# Substitutions in an antibody Fv against a DapH/DapD/GlmU-related protein

Target, a DapH/DapD/GlmU-related protein from Fusobacteriaceae: MGEVHCDYGYNIKLGENFYSNHNLIILDGAEVIFGDNVFIAPNCCISTAGHPIDVEKRNKGLEYAYPIKIGNNVWIGANVTILPGVTIGDNTVIGAGSVVNRDIPSGVVAVGNPCRVIKR

Starting Fv: VH: EVQLVESGGGLVQPGGSLRLSCAASEFIFMPYLMSWVRQAPGKGLEWVSVIWGDGDTYYADSVKGRFTISRDSSKNTLYLQMNSLRAEDTAVYYCARLDLLYLRYYWGQGTLVTVSS VL: DIQMTQPPSPLFASVGDRVTITCRASQSDYNLPAWYQQKPGKAPKLLIYKDSSLQSGVPSRFSGSGSETEFTLTISSLQPDDFATYYCQQIYENRLTFGQGTKVEIK

The predicted pose of the binder on its target:
Amino acid sequence: MGEVHCDYGYNIKLGENFYSNHNLIILDGAEVIFGDNVFIAPNCCISTAGHPIDVEKRNKGLEYAYPIKIGNNVWIGANVTILPGVTIGDNTVIGAGSVVNRDIPSGVVAVGNPCRVIKR
Amino acid sequence: EVQLVESGGGLVQPGGSLRLSCAASEFIFMPYLMSWVRQAPGKGLEWVSVIWGDGDTYYADSVKGRFTISRDSSKNTLYLQMNSLRAEDTAVYYCARLDLLYLRYYWGQGTLVTVSS
Amino acid sequence: DIQMTQPPSPLFASVGDRVTITCRASQSDYNLPAWYQQKPGKAPKLLIYKDSSLQSGVPSRFSGSGSETEFTLTISSLQPDDFATYYCQQIYENRLTFGQGTKVEIK
């Protein structure tokens, strides 16, 4: 189990056999839920948090947090970023260097920036 | 460093068979894909076949039913069984791998297959 | 089958020119784009992967950019070593797909 850095920790829910390698960052301003048998390679960031694009709202310190859910039997490659509000389905592989900005279906291989399905 | 080396190319008559091999110097752990890509003389790169980390296989229409991709149980060696060979199968055949854990691409040097009477 | 279209060969250029090669996918978006350089008798050499990431050891004059259906290889100042054939490539719907190639030749 590598280093994990988080904002709060109490909004993170882990399933059985969770494994993360070095330098996992979880910004858990909203819930981050993992299913069973999740593997995470080094240098991943899972962030529920963001700020408005609107300058006035952002300058007032407004921010949002949307929950993230990662299903069972998910394998995440190195240097992956998961953005607020994303659900990753069961039995899915996320290739290294991906930016996951949308929901990923179950049973697929997805990779890229933005992360897109390459195998069903 | 993973090194890929193809072998098994040569001269074969139309209708014949040939088996290509591609050896890797190290294990590549899941998830990954391994693929054959060919290049006919003076032509571009043409994808031939792929085997994915879960064992699923896919083929270009031009070779479906005639070619079979496989790997050994250790995933160190990739194979291409080529049956019912035709003149248009004449090409340099490359093996390629993509490691999704670190997003690493690997190519071999190619092996020449010539299908001629 | 899914097609990727590049400019036809040859593309004539002189040393020092800025060269751009644009690849278009037949579907509405593309996945995991890459660019390869190939010289006669050699295996393809990866230049750009994951849209704009430069492979280790590739000179900084090479760059990649793209949108949903188009991605572009740029050589900012063509050098003598850059006369070669260039292929775009993606992985989409379980399969690999290559462009037909664009040969950059001396003007």

Binder residues are marked HC (heavy chain) or LC (light chain), and unmarked residues are the target's. Numbering is sequential along each chain. All structures and binding effects here were predicted, and none is an experimental finding.

The site lay across several strands and adjoining loops. It offered hydrophobic side chains (Trp75, Val93, Val111, Ile118), accessible backbone (Ala78, Ala96) and positive charges (Arg116, Lys119).

## Round 1: LC p.Glu93Asp

LC Glu93, in CDR-L3, only grazed Ile118. Once it was shortened, the binder was predicted to grip more tightly than the starting design, and the substitution was kept.

LC Asp93 remained marginal, while HC Leu100 gained packing on Val109. The local contacts did not explain the gain.

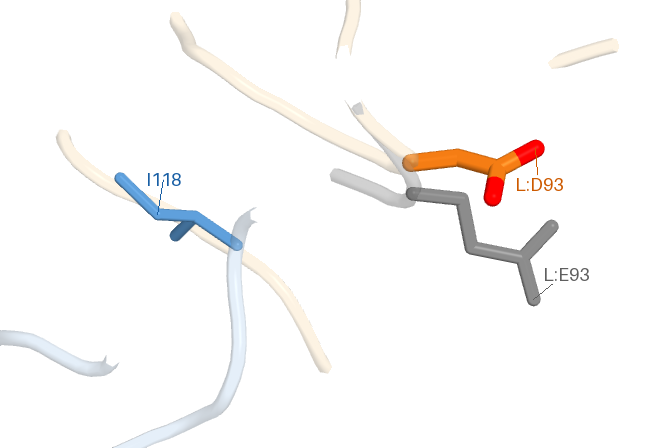
LC p.Glu93Asp near Ile118, with the old side chain gray, the new one orange and target residues blue. The close-ups each come from a single predicted structure, whose polar contacts are dashed; the text follows the consensus of the predictions, so the two can differ.

## Round 2: HC p.Tyr102Ser/p.Leu103Val

In CDR-H3, HC Tyr102 rested against Pro42 and Ala78, and HC Leu103 against Val111. Engineered into the best design so far, the pair greatly loosened predicted binding and was dropped.

No reliable pose emerged. Shrinking both side chains may have left too little hydrophobic surface buried.

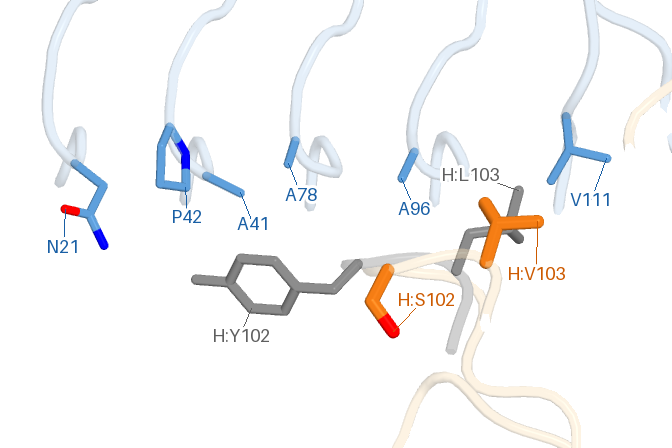
HC p.Tyr102Ser/p.Leu103Val with Pro42, Ala78, Ala96 and Val111.

## Round 3: HC p.Leu100Gln/LC p.Ile91Met

HC Leu100 (CDR-H3) covered Val93 and Val109 and shared a backbone hydrogen bond with Ala96. LC Ile91 (CDR-L3) touched Ile118. The variant's modelled interaction lost much strength, and it was set aside.

Its placement was uncertain. A polar amide between valines could be costly, though the methionine may also have contributed.

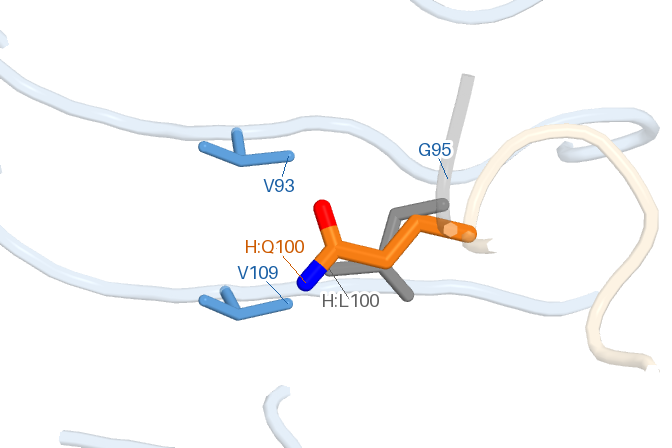
HC p.Leu100Gln near Val93, Gly95 and Val109, overlaid on the earlier pose.

## Round 4: LC p.Asn31Pro/p.Tyr92Ser

LC Asn31 (CDR-L1) brushed Arg116 and Ile118, and LC Tyr92 (CDR-L3) scarcely reached Ile118. With both replaced, the binder was expected to hold more tightly, and it became the best design so far.

LC Pro31 packed against Val111, Arg116 and Ile118, while LC Ser92 stayed peripheral. HC Leu103 reached Ala96, and LC Asp93 gained a backbone hydrogen bond to Ile118. Proline's rigid, nonpolar ring plausibly suited this patch, but neither substitution was tested alone.

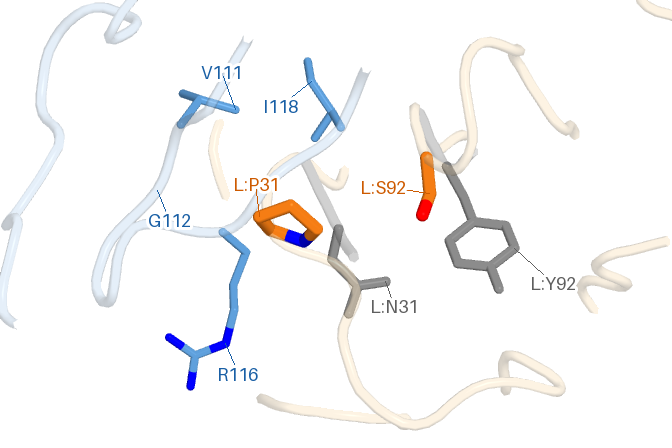
LC p.Asn31Pro/p.Tyr92Ser with Val111, Arg116 and Ile118.

## Round 5: HC p.Asp54Pro/p.Asp56Tyr

Both CDR-H2 aspartates formed salt bridges with Lys119, and HC Asp56 also leaned on it. Introduced together, the substitutions sharply weakened computed binding and were discarded.

The pose was unresolved. Removing both carboxylates probably left the lysine's charge uncompensated.

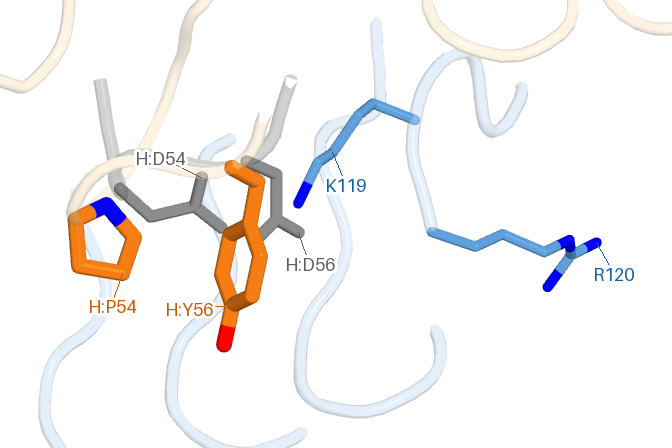
HC p.Asp54Pro/p.Asp56Tyr near Lys119 and Arg120, overlaid on the earlier pose.

## Round 6: HC p.Leu101His/LC p.Ile91Val

HC Leu101 (CDR-H3) contacted Phe39, Trp75 and Gly77, with a backbone hydrogen bond to Ala78. LC Ile91 lay against Ile118. The predicted interaction became far weaker, so neither change was kept.

No dependable contacts could be read. Histidine's polarity or valine's shorter reach might have impaired hydrophobic packing.

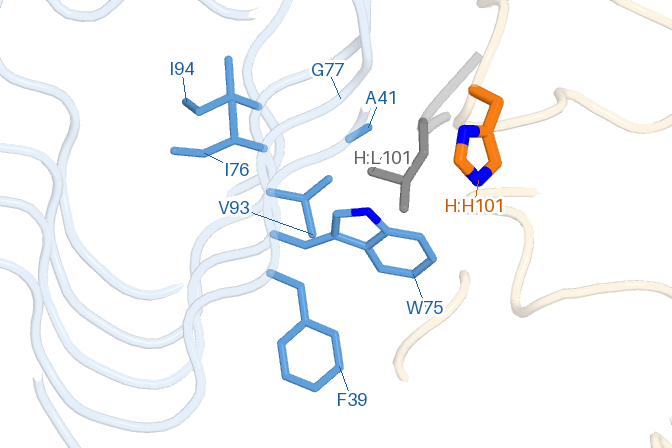
HC p.Leu101His with Phe39, Trp75 and Gly77.

## Round 7: HC p.Leu101Ile/p.Tyr102Ile

HC Leu101 sat on Phe39, Trp75 and Gly77, and HC Tyr102 on Pro42 and Ala78. Once both became isoleucine, the predicted grip was far looser, and the pair was rejected.

HC Ile101 kept the Ala78 hydrogen bond but lost Phe39, and HC Ile102 merely skimmed Ala96. HC Leu100 and HC Leu103 also lost packing, suggesting that adjacent beta-branched residues disturbed the loop.

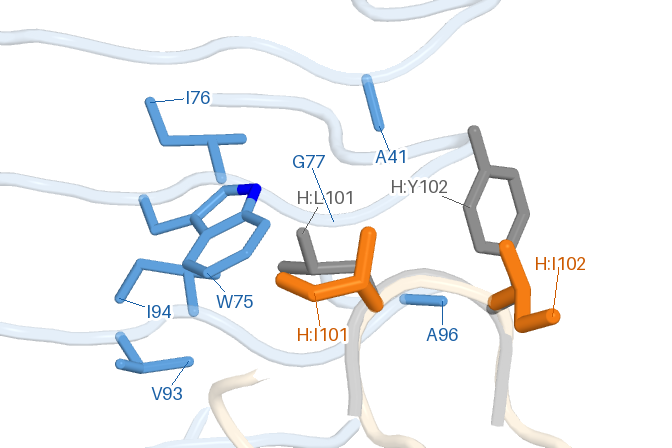
HC p.Leu101Ile/p.Tyr102Ile with Trp75, Gly77 and Ala96.

## Round 8: LC p.Pro31Val/p.Asn94Tyr

LC Pro31 contacted Val111, Arg116 and Ile118. LC Asn94 (CDR-L3) touched Lys119 and hydrogen-bonded to the backbones of Ile118 and Arg120. Built into the best design so far, the pair greatly loosened modelled binding and was dropped.

LC Val31 retained its partners, but LC Tyr94 lost the Arg120 bond. Although HC Tyr58 reached Lys119, LC Ile91 and LC Asp93 lost their interactions with Ile118. The bulky ring may have displaced CDR-L3.

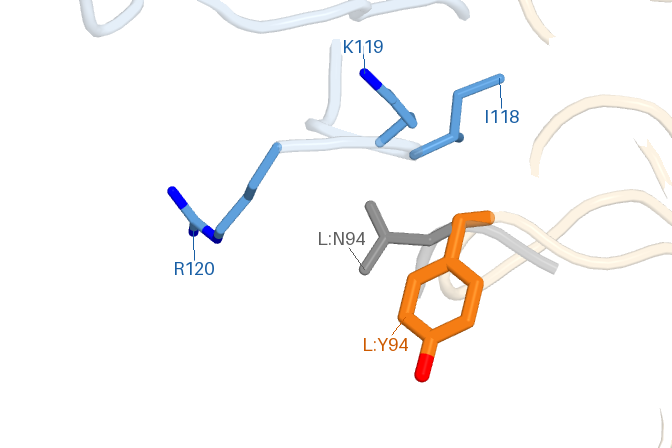
LC p.Asn94Tyr with Ile118, Lys119 and Arg120.

## Round 9: LC p.Leu32Pro

LC Leu32 (CDR-L1) packed against Val111. The variant's computed interaction lost a great deal of strength, so leucine stayed.

LC Pro32 made no consistent target contact. Lost hydrophobic packing, backbone strain or both were likely responsible.

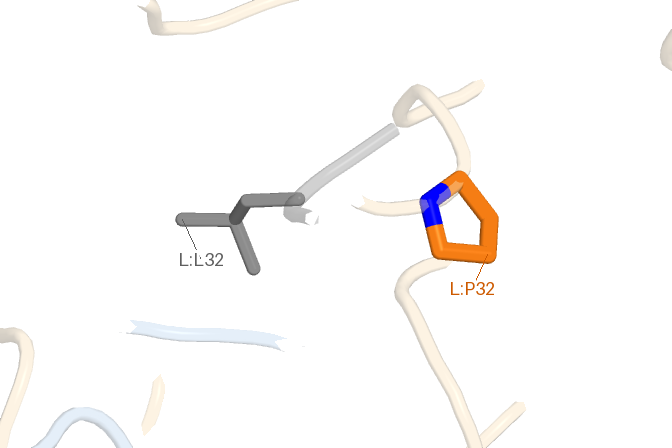
LC p.Leu32Pro, with the old binder overlaid on the new pose and no target residue close enough to draw.

## Round 10: HC p.Met30Phe/p.Leu100Phe

HC Met30 (CDR-H1) grazed Trp75, while HC Leu100 covered Val93 and Val109. With both phenylalanines installed, the binder was predicted to grip more tightly, and both were carried forward.

HC Phe30 spread over Phe39, Trp75, Ile76 and Gly77. HC Phe100 kept leucine's contacts and added Gly95 and Ile118. HC Phe29 gained Phe39, while HC Leu101 gave up its packing. Broader aromatic coverage probably outweighed that loss, though each ring's share was unknown.

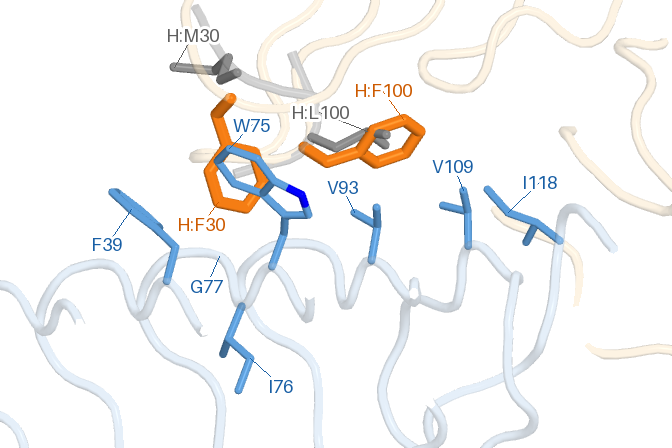
HC p.Met30Phe/p.Leu100Phe with Phe39, Trp75, Val93, Val109 and Ile118.

## Round 11: HC p.Pro31Leu/LC p.Asn94Gln

HC Pro31 (CDR-H1) rested on Trp75 and Val93, and LC Asn94 engaged Ile118, Lys119 and Arg120. Added to the best design so far, the substitutions severely weakened predicted binding and were discarded.

HC Leu31 kept both partners, but HC Phe29 and HC Phe30 lost Phe39. LC Gln94 lacked the Arg120 bond. Both proline's loop constraint and asparagine's exact reach may have mattered.

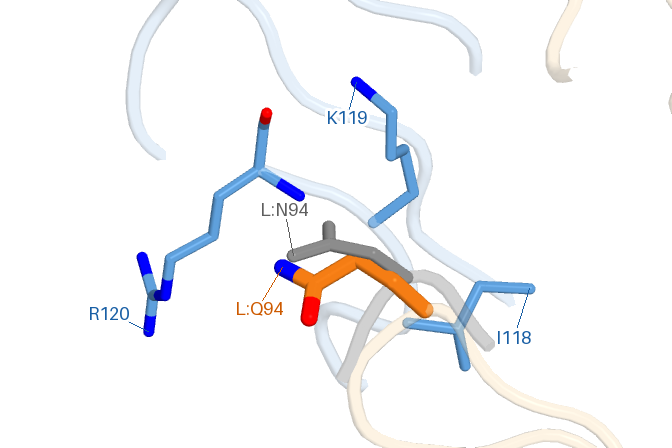
LC p.Asn94Gln with Ile118, Lys119 and Arg120.

## Round 12: HC p.Phe100Val

HC Phe100 spanned Val93, Gly95, Val109 and Ile118. The valine variant's modelled interaction was much weaker, and phenylalanine was retained.

HC Val100 kept only the Ala96 backbone bond, and CDR-H1 lost aromatic contacts. Valine appeared too small to fill this hydrophobic patch.

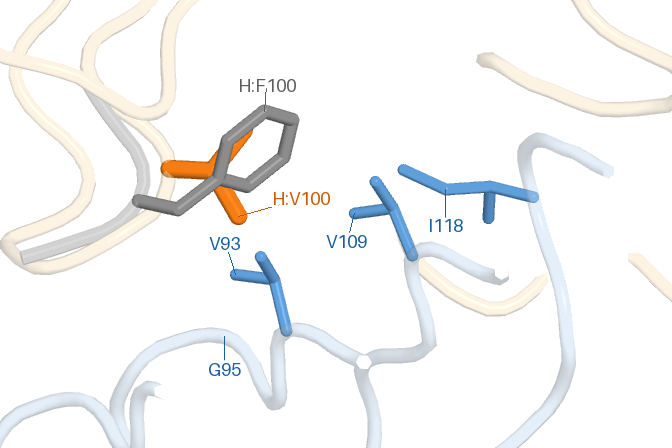
HC p.Phe100Val with Val93, Gly95, Val109 and Ile118.

## Round 13: LC p.Asp93Asn

LC Asp93 shared a backbone hydrogen bond with Ile118. Once it became asparagine, the binder was expected to grip about as tightly as before, and aspartate stayed.

The bond persisted, and LC Pro31 picked up packing on Arg116. The charge seemed dispensable, as would suit a main-chain contact.

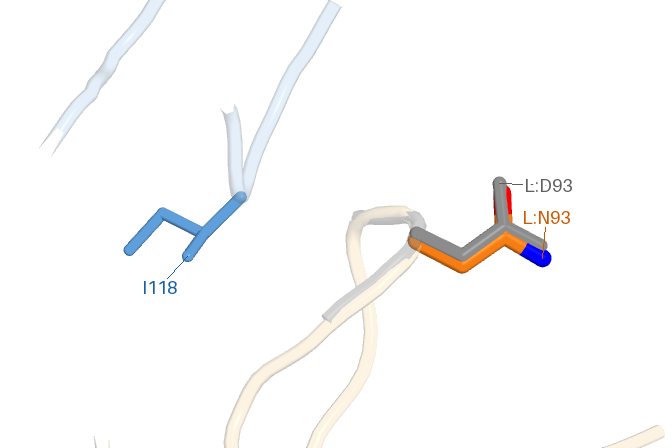
LC p.Asp93Asn beside Ile118.

## Round 14: HC p.Phe100Tyr/LC p.Tyr30Leu

HC Phe100 lay across Val93, Gly95, Val109 and Ile118, while LC Tyr30 (CDR-L1) brushed Arg116. Engineered in together, the substitutions greatly loosened computed binding and were dropped.

HC Tyr100 lost Gly95 and Ile118, LC Leu30 found no stable partner, and CDR-H1 lost packing on Phe39. The hydroxyl may have fitted poorly in the nonpolar patch, though its effect was not isolated.

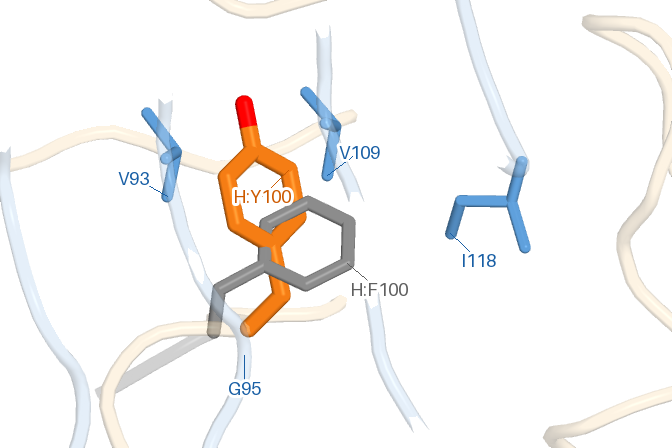
HC p.Phe100Tyr with Val93, Gly95, Val109 and Ile118.

## Round 15: HC p.Phe100Ile/LC p.Asn94Tyr

HC Phe100 filled the patch around Val93 and Val109, and LC Asn94 held Ile118 through Arg120. The variant's predicted interaction fell far below that of the best design so far, and it was rejected.

HC Ile100 and LC Tyr94 kept only their backbone bonds, to Ala96 and Ile118 respectively. Renewed packing by HC Leu101 apparently could not replace the lost side-chain contacts.

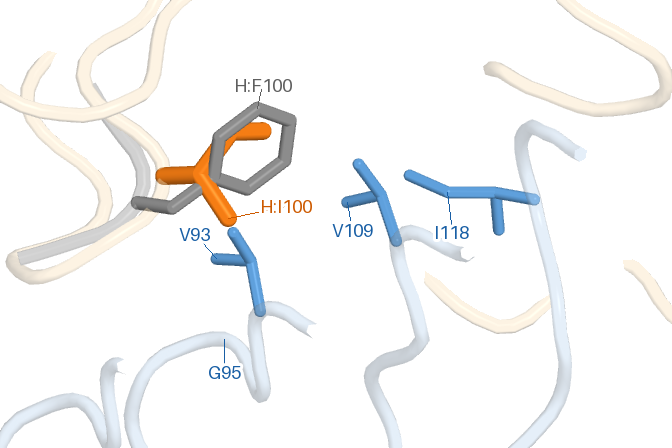
HC p.Phe100Ile with Val93, Gly95, Val109 and Ile118.

## Round 16: HC p.Trp52Met/LC p.Tyr30Glu

HC Trp52 (CDR-H2) covered Val109, Ile118 and Lys119, while LC Tyr30 lightly touched Arg116. With both changed, the modelled grip was far looser, and neither substitution was kept.

The binder could not be placed reliably. Flexible methionine probably could not replace the broad indole, whatever attraction glutamate offered Arg116.

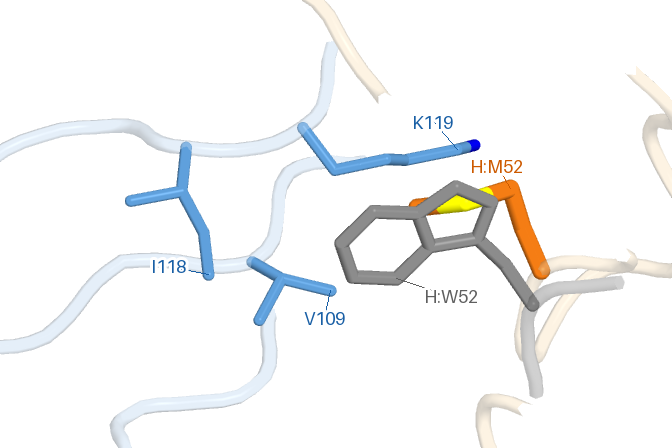
HC p.Trp52Met near Val109, Ile118 and Lys119, overlaid on the earlier pose.

## The resulting design

The best design overall came from round 10: VH: EVQLVESGGGLVQPGGSLRLSCAASEFIFFPYLMSWVRQAPGKGLEWVSVIWGDGDTYYADSVKGRFTISRDSSKNTLYLQMNSLRAEDTAVYYCARLDFLYLRYYWGQGTLVTVSS VL: DIQMTQPPSPLFASVGDRVTITCRASQSDYPLPAWYQQKPGKAPKLLIYKDSSLQSGVPSRFSGSGSETEFTLTISSLQPDDFATYYCQQISDNRLTFGQGTKVEIK

It carried HC p.Met30Phe/p.Leu100Phe and LC p.Asn31Pro/p.Tyr92Ser/p.Glu93Asp. It was predicted to bind far better than the start, through a confidently modelled interface.

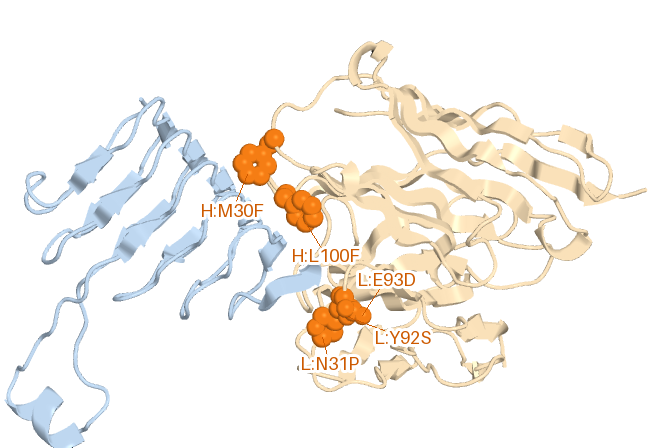
The final complex, with the target pale blue, the binder pale orange and side chains that differ from the start as orange spheres.

## What this target wants from a binder

The predictions favored broad hydrophobic coverage: HC Phe29 and HC Phe30 over Phe39 and Trp75, HC Phe100 between Val93 and Ile118, and HC Trp52 alongside. Leucines at LC 32 and HC 103 covered Val111, and HC Tyr102 covered Ala78. Single substitutions supported HC Phe100 and LC Leu32 most directly.

They also favored keeping the polar anchors: HC Asp54 and HC Asp56 at Lys119, the short amide of LC Asn94 at Arg120, and backbone pairing with Ala78, Ala96 and Ile118. LC 93 accepted either aspartate or asparagine.

The predictions argued against small, beta-branched or polar side chains at HC 100, trimming the rest of CDR-H3, proline at LC 32, removing the CDR-H2 acids and enlarging LC 94. Most of these cautions rested on paired substitutions, so individual blame remained uncertain.